User: The target is a MoaF-like domain-containing protein. What site does this 78-residue minibinder cover?

Target: MSKSFPYANRKFKLQMDNGLEVTNAYSGDGKTLNIEFLNGALKGTAMSVPFTWKAVTDKHFLISWQETDKSTVVHCDNFADKKSYAYYTMMDGSFFVMEGVIEEMA

Starting binder: MNKKLTFMVMKAILILAKKEGKEIKGSLREFLKEVLDELLEDQLENISSEEDREYYRKNFNILKEEMLEAAEEYEKEQ

Structure prediction before any mutation:
């Protein structure tokens, strides 16, 4: 309650360097992230998950959530410069990082 | 590959934080650890299932250690 997420009620398209395309839509209360997969094996699926965030600089936001398959995700998103970095830990312990472009949907 | 990309992200964050006049006390690793620990604790409050909280905690700690190792490697190269 003491801090509001600056990108609440906004929707972004992400295109990552491994070819993954998703949309990340933040709820108006800034507590729920709606993710839709636009391509790949999960194309057409969506999830709605609670997220947490910390502003690290005035441009860099660490954003984290748990996906429905229980993978843990941390993004470092720079909305102003349209850069996204994603850190994933899968349930088997595999860890990988991807980078991409993040743009607000008009 | 993962450590190199994380290193580049951490370097960009440090440079921008310095341009904003923020004082980073201690190492970049210590700064990042504090932020990640807070992020973890906040998200655990959003997870109702104890099983899911355990999965999240375990998986988050793996990525946390990878990010902290990258921060240390960055500081060694400076």
């Amino acid at each position: 309650m003491s801090k509001s997420f600056p990108y609440a009620n906004r929707k972004f398209k992400l295109q990552m360097d491994n070819g993954l395309e998703v949309t990340n839509a933040y709820s108006g209360d800034g507590k729920t992230l709606n993710i839709e997969f636009l391509n790949g094996a999960l194309k057409g699926t969506a999830m709605s998950v609670p997220f947490t965030w910390k502003a690290v600089t005035d441009k860099h936001f660490l954003i984290s959530w748990q996906e429905t398959d229980k993978s843990t995700v941390v993004h470092c998103d720079n909305f102003a410069d349209k850069k996204s970095y994603a850190y994933y830990t899968m349930m088997d312990g595999s860890f990988f990082v991807m980078e991409g472009v993040i743009e607000e949907m008009a | 590959m993962n450590k190199k990309l994380t290193f580049m992200v951490m370097k960009a964050i440090l440079i921008l934080a310095k341009k904003e006049g923020k004082e980073i006390k201690g190492s970049l690793r210590e700064f990042l650890k504090e932020v990640l620990d807070e992020l973890l604790e906040d998200q655990l409050e959003n997870i109702s299932s104890e099983e899911d909280r355990e999965y999240y905690r375990k998986n988050f700690n793996i990525l946390k250690e990878e990010m902290l190792e990258a921060a240390e490697e960055y500081e060694k190269e400076q």

Expert: Its three helices lie across the target's beta strands and neighbouring loops. All structures and binding changes here are computed predictions, not experimental observations.

User: Tighter or looser binding after mutating the binder's Glu20 to Tyr and Asn46 to Asp?

Expert: Looser, by prediction. Tyr20 removes a like charge near target Asp58 and rests against it and Thr57, while Asp46 still touches target Pro50. Binder Asn2 loses contact with target Phe95, but nothing clearly explains the decline.

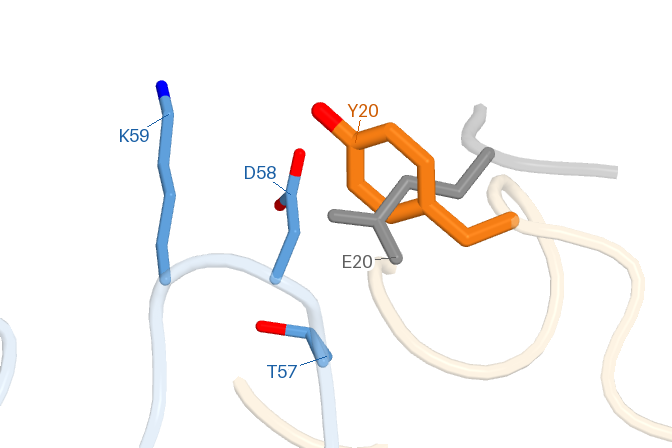
Glu20 to Tyr, with the old side chain gray, the new one orange, and target Thr57, Asp58 and Lys59 blue. Throughout, dashed lines are the polar contacts of just the one model drawn; a bond that most other predictions lack is treated as absent in the text.

User: Assess whether Leu39 to Trp damages binding.

Expert: It does; predicted binding suffers. In helix 2, Leu39 fits against target Thr52, Trp53, Lys54, Leu62 and Ser64. Tryptophan reaches Val74 but loses the first two, and binder Glu38 loses its salt bridge to target Lys54. The ring is probably too bulky.

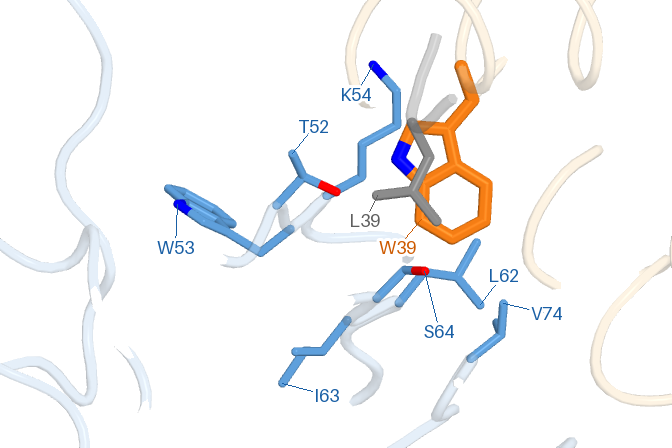
Leu39 to Trp among target Thr52, Trp53, Lys54, Leu62 and Val74.

User: Does the binder bind better with Ile47 to Tyr?

Expert: No, about the same in the model. This loop residue goes from grazing target Gln66 to lying against it and hydrogen-bonding its backbone, without evident benefit. The starting design stays.

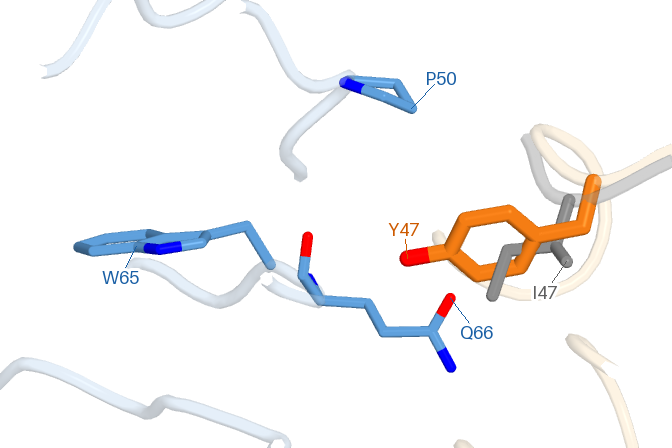
Ile47 to Tyr near target Pro50, Trp65 and Gln66.

User: Do Glu38 to Arg and Leu63 to Ile do anything to binding?

Expert: Yes, they strengthen predicted binding, and both carry forward. Arg38 gives up the salt bridge to target Lys54. In helix 3, Ile63 keeps leucine's contacts with target Val74 and Phe95 and adds Thr72, Tyr87 and Thr89. Binder Thr6 also gains a hydrogen bond to target Tyr87. Better packing may outweigh the lost charge pair, though neither mutation is tested alone.

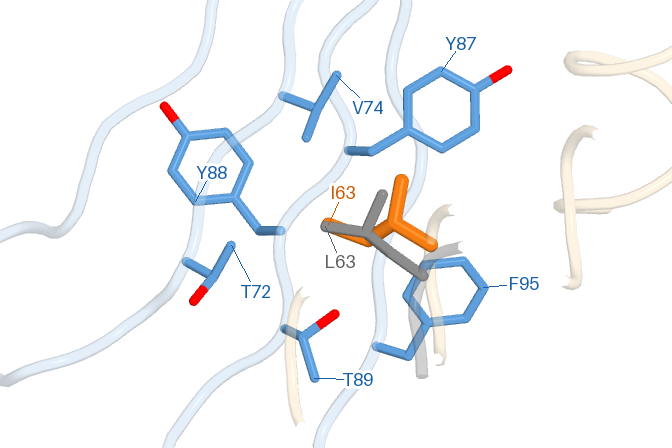
Leu63 to Ile near target Thr72, Val74, Tyr87, Thr89 and Phe95.

User: Is Ile13 to Leu with Phe60 to Gln an improvement on the best design so far?

Expert: No, a large predicted step backward. Ile13 sits against target Val56 and His60, and Phe60 against target Thr72 and Val74. Replacing that ring with a polar amide may be costly, but the mutant cannot be placed reliably, and either change could be responsible.

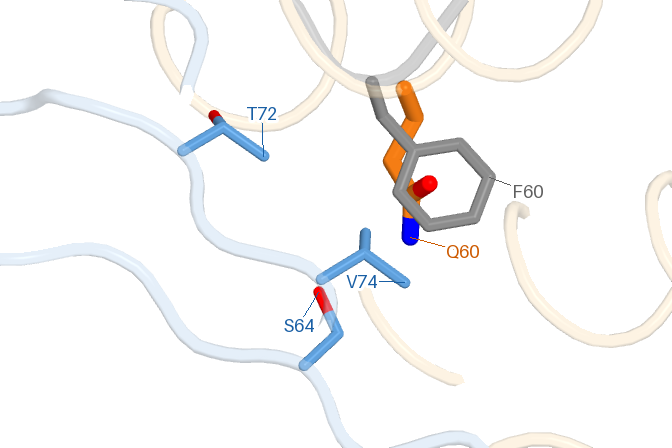
Phe60 to Gln, laid onto the earlier pose, near target Ser64, Thr72 and Val74.

User: Characterise the outcome of Asn2 to Ser.

Expert: Essentially unchanged binding is predicted. Serine still touches target Val97 but loses asparagine's hydrogen bond to that backbone and its contact with target Phe95, suggesting both are dispensable.

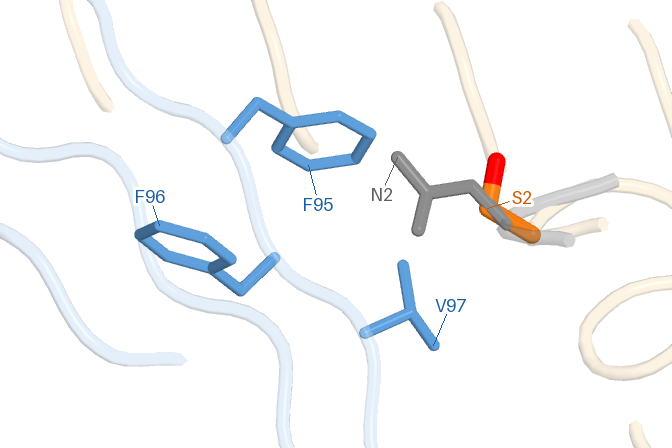
Asn2 to Ser beside target Phe95, Phe96 and Val97.

User: Tighter or looser after Leu39 to Lys and Tyr56 to Arg?

Expert: Far looser in the prediction, with no trustworthy pose. Leu39 normally nestles among target strand residues including Leu62, while Tyr56 hydrogen-bonds target Ser64 and covers Gln66 and Thr72. Burying positive charge in either place is plausibly unfavorable.

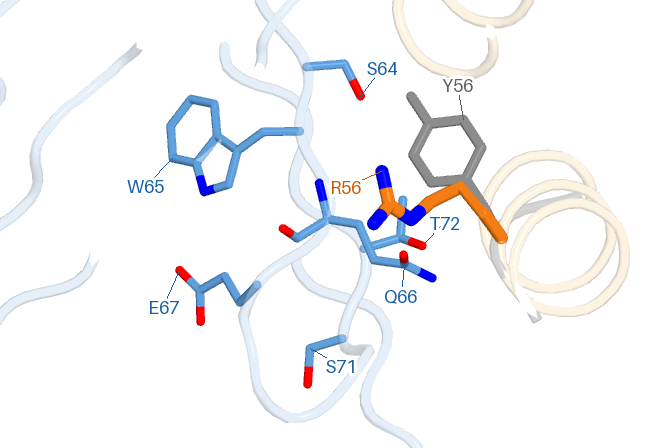
Tyr56 to Arg, laid onto the earlier pose, near target Ser64, Gln66 and Thr72.

User: Assess whether Ala12 to Glu with Tyr56 to Phe damages binding.

Expert: It doesn't; predicted binding improves, and both are kept. In helix 1, alanine hardly reaches target His60, whereas glutamate hydrogen-bonds His60 and Tyr85 and forms a salt bridge with Lys83. Phe56 loses the hydrogen bond to target Ser64 but still covers Gln66 and Thr72. The new polar network may help, though this pair cannot separate the effects.

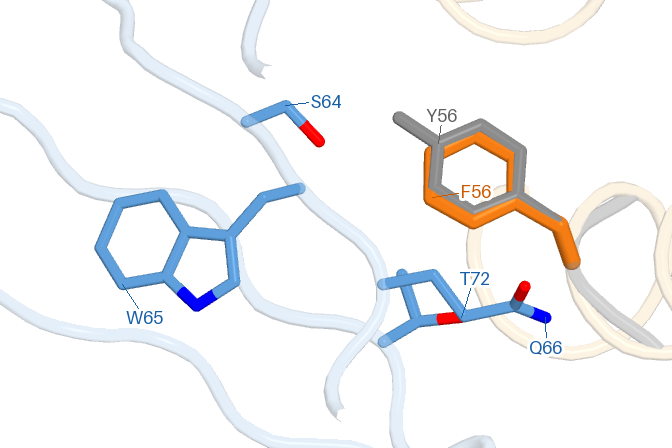
Tyr56 to Phe near target Ser64, Gln66 and Thr72.

User: Is binding better with Asn2 to Ser and Gln43 to Met?

Expert: No, computed binding is about the same. Ser2 again keeps only target Val97. Met43 trades a hydrogen bond to the target's Pro50 backbone for broader packing across Pro50, Phe51, Thr52 and Trp65, perhaps an even exchange.

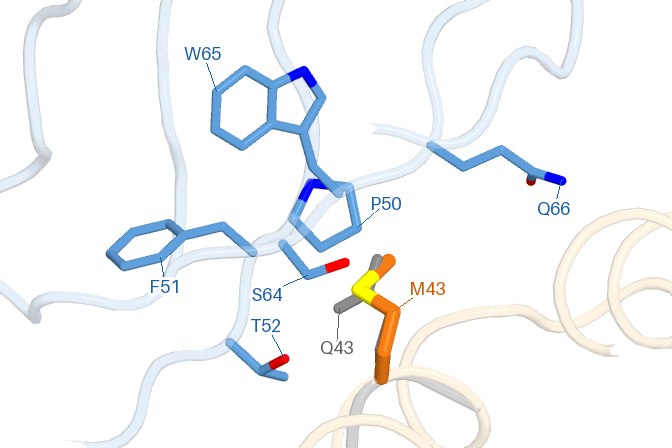
Gln43 to Met near target Pro50, Phe51, Thr52 and Trp65.

User: Do Glu54 to Lys and Tyr55 to Ile do anything at all?

Expert: Not really; the prediction is neutral. Binder position 54 makes no lasting target contact with either charge. Ile55 keeps target Met91 but loses Lys70, so the aromatic ring seems optional.

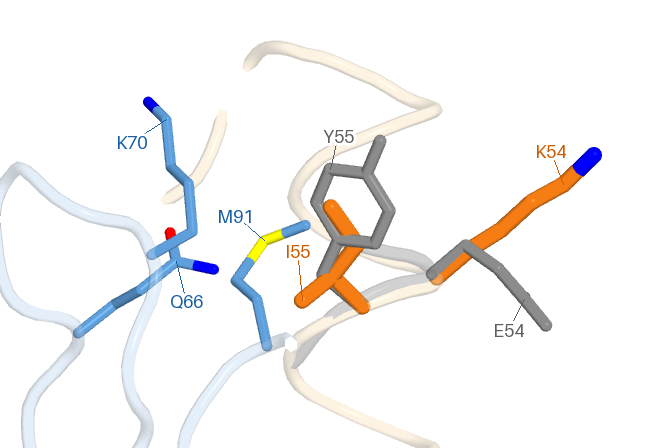
Tyr55 to Ile and Glu54 to Lys, with target Gln66, Lys70 and Met91.

User: Does Leu5 to Val improve on the best design so far?

Expert: No, they are predicted to be roughly equal. The shorter side chain keeps target Val97 and Glu99 and swaps Met98 for Tyr85, so either hydrophobic residue appears to serve.

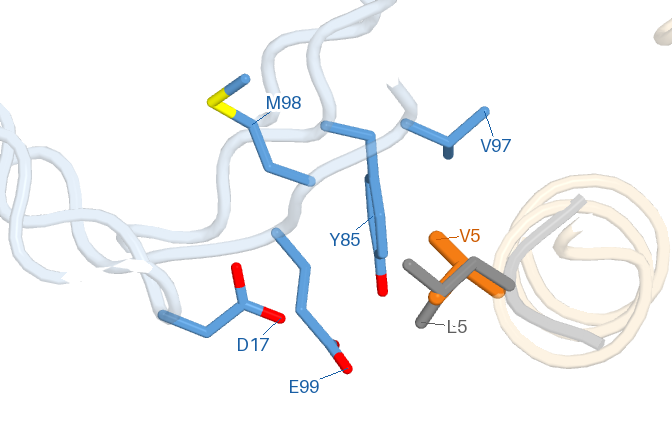
Leu5 to Val near target Tyr85, Val97, Met98 and Glu99.

User: Characterise the outcome of Glu12 to Ala with Lys22 to Glu.

Expert: Severely impaired binding is predicted. Ala12 gives up the network with target His60, Lys83 and Tyr85. Loop residue 22 loses its faint contact with target Thr57, and binder Glu20 lets go of target Asp58. The added negative charge may be repelled by that aspartate.

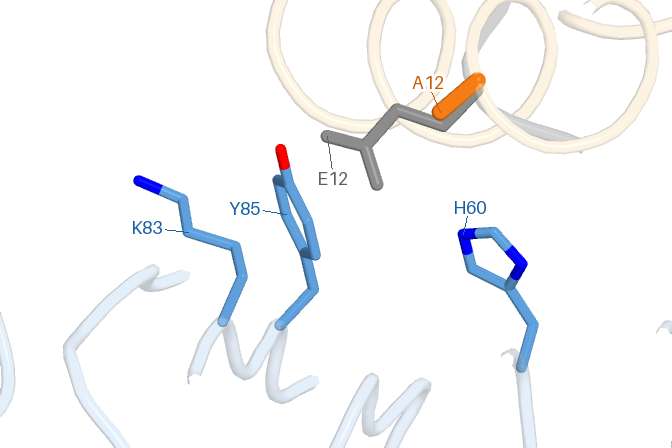
Glu12 to Ala near target His60, Lys83 and Tyr85.

User: Tighter or looser after Glu12 to Ala and Asp42 to Glu?

Expert: Looser, the model predicts. Glu42 preserves aspartate's contact with target Thr52 and salt bridge to Lys54, while Ala12 again loses the polar network. That points toward position 12 without isolating it.

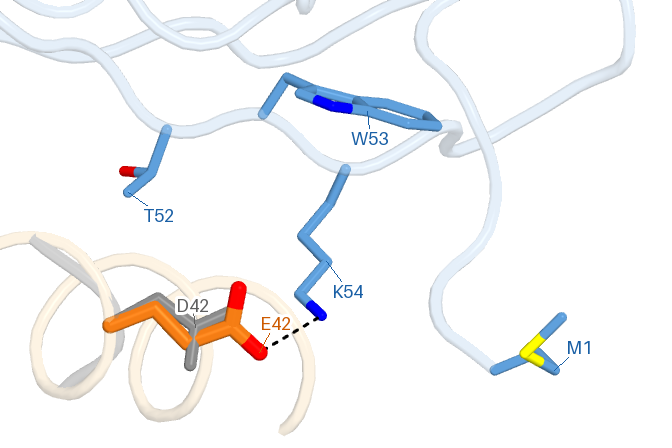
Asp42 to Glu near target Thr52, Trp53 and Lys54.

User: Assess whether Thr6 to Trp damages binding.

Expert: It does; predicted binding suffers greatly. Tryptophan still touches target Tyr87 but loses threonine's hydrogen bond to it. Binder Asn2, Leu5 and Met8 each lose a contact too, suggesting the large ring displaces the start of helix 1.

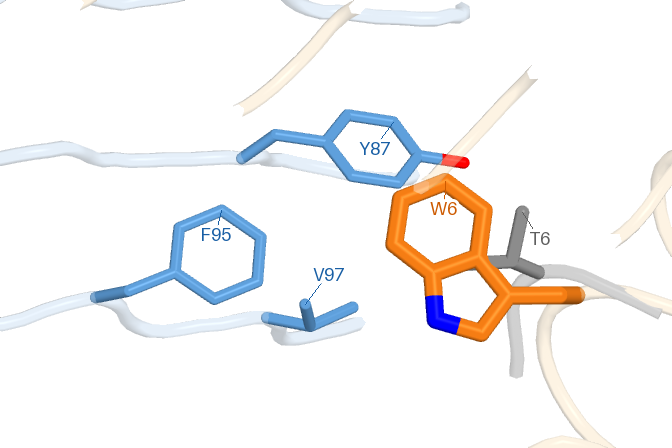
Thr6 to Trp near target Tyr87, Phe95 and Val97.

User: Does the binder bind better with Leu16 to Glu?

Expert: Yes, better by prediction, and this mutant becomes the best design so far. Both side chains touch target Thr57, Lys59 and His60, and binder Glu12 now also packs against His60. A carboxylate probably suits this polar, lysine-bearing loop better, although no salt bridge appears.

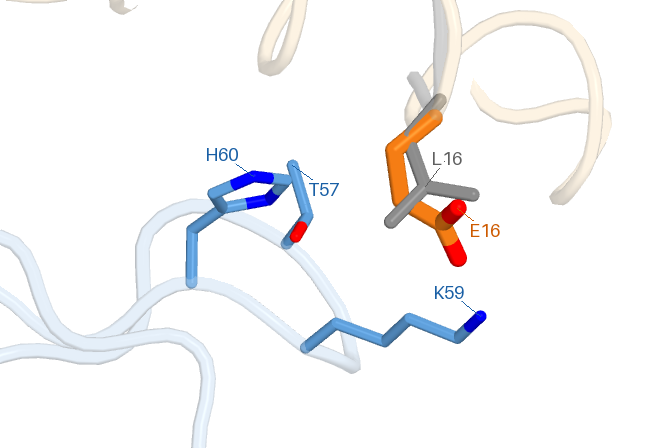
Leu16 to Glu beside target Thr57, Lys59 and His60.

User: Does Phe56 to Tyr do anything to binding?

Expert: Not really; it is predicted neutral, so Phe56 stays. The hydroxyl restores the hydrogen bond to target Ser64, and either ring covers Gln66 and Thr72. This suggests Glu12 supplies the earlier paired gain.

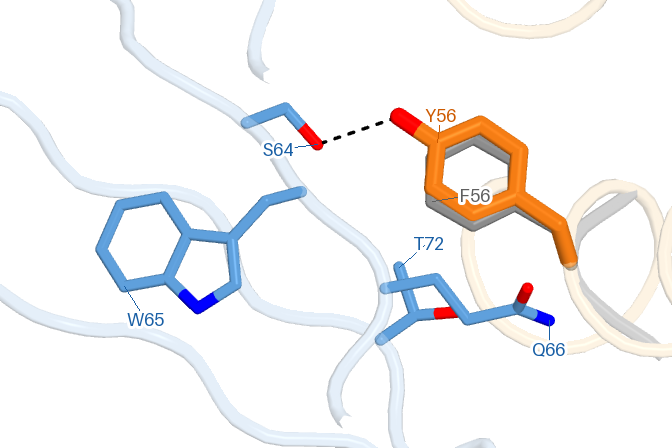
Phe56 to Tyr near target Ser64, Gln66 and Thr72.

User: Which design ranks best overall?

Expert: The one combining Ala12 to Glu, Leu16 to Glu, Glu38 to Arg, Tyr56 to Phe and Leu63 to Ile. It is predicted to bind far better than the start, with a confidently modelled interface.

Final binder: MNKKLTFMVMKEILIEAKKEGKEIKGSLREFLKEVLDRLLEDQLENISSEEDREYFRKNFNIIKEEMLEAAEEYEKEQ

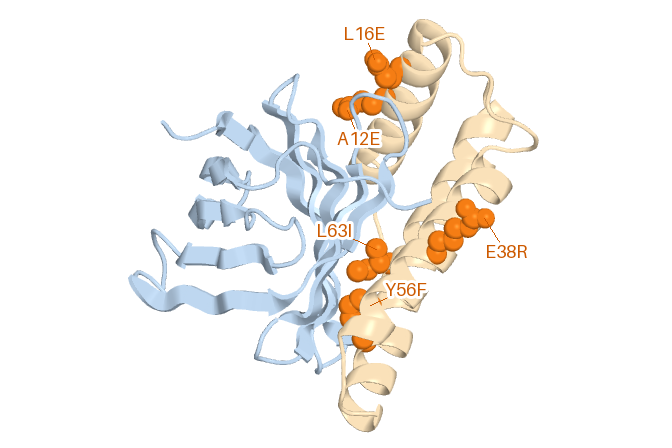
The final complex, target pale blue and binder pale orange, with side chains that differ from the start as orange spheres.

User: What does this target want from a binder?

Expert: The predictions favor well-fitted hydrophobic side chains over the strands: binder Leu39 against target Trp53 and Leu62, Phe60 and Ile63 over target Thr72 and Val74, and phenylalanine or tyrosine at binder position 56. Along helix 1 they favor polar partners: Thr6 for target Tyr87, Glu12 for target His60 and Tyr85, and Glu16 beside target Lys59. Binder positions 2, 5, 43, 47, 54 and 55 tolerate the substitutions tried.

They disfavor tryptophan at binder positions 6 and 39. Less certainly, because the evidence comes from paired mutations, they argue against positive charge at 39 or 56, glutamine at 60, alanine at 12 and negative charge at 22.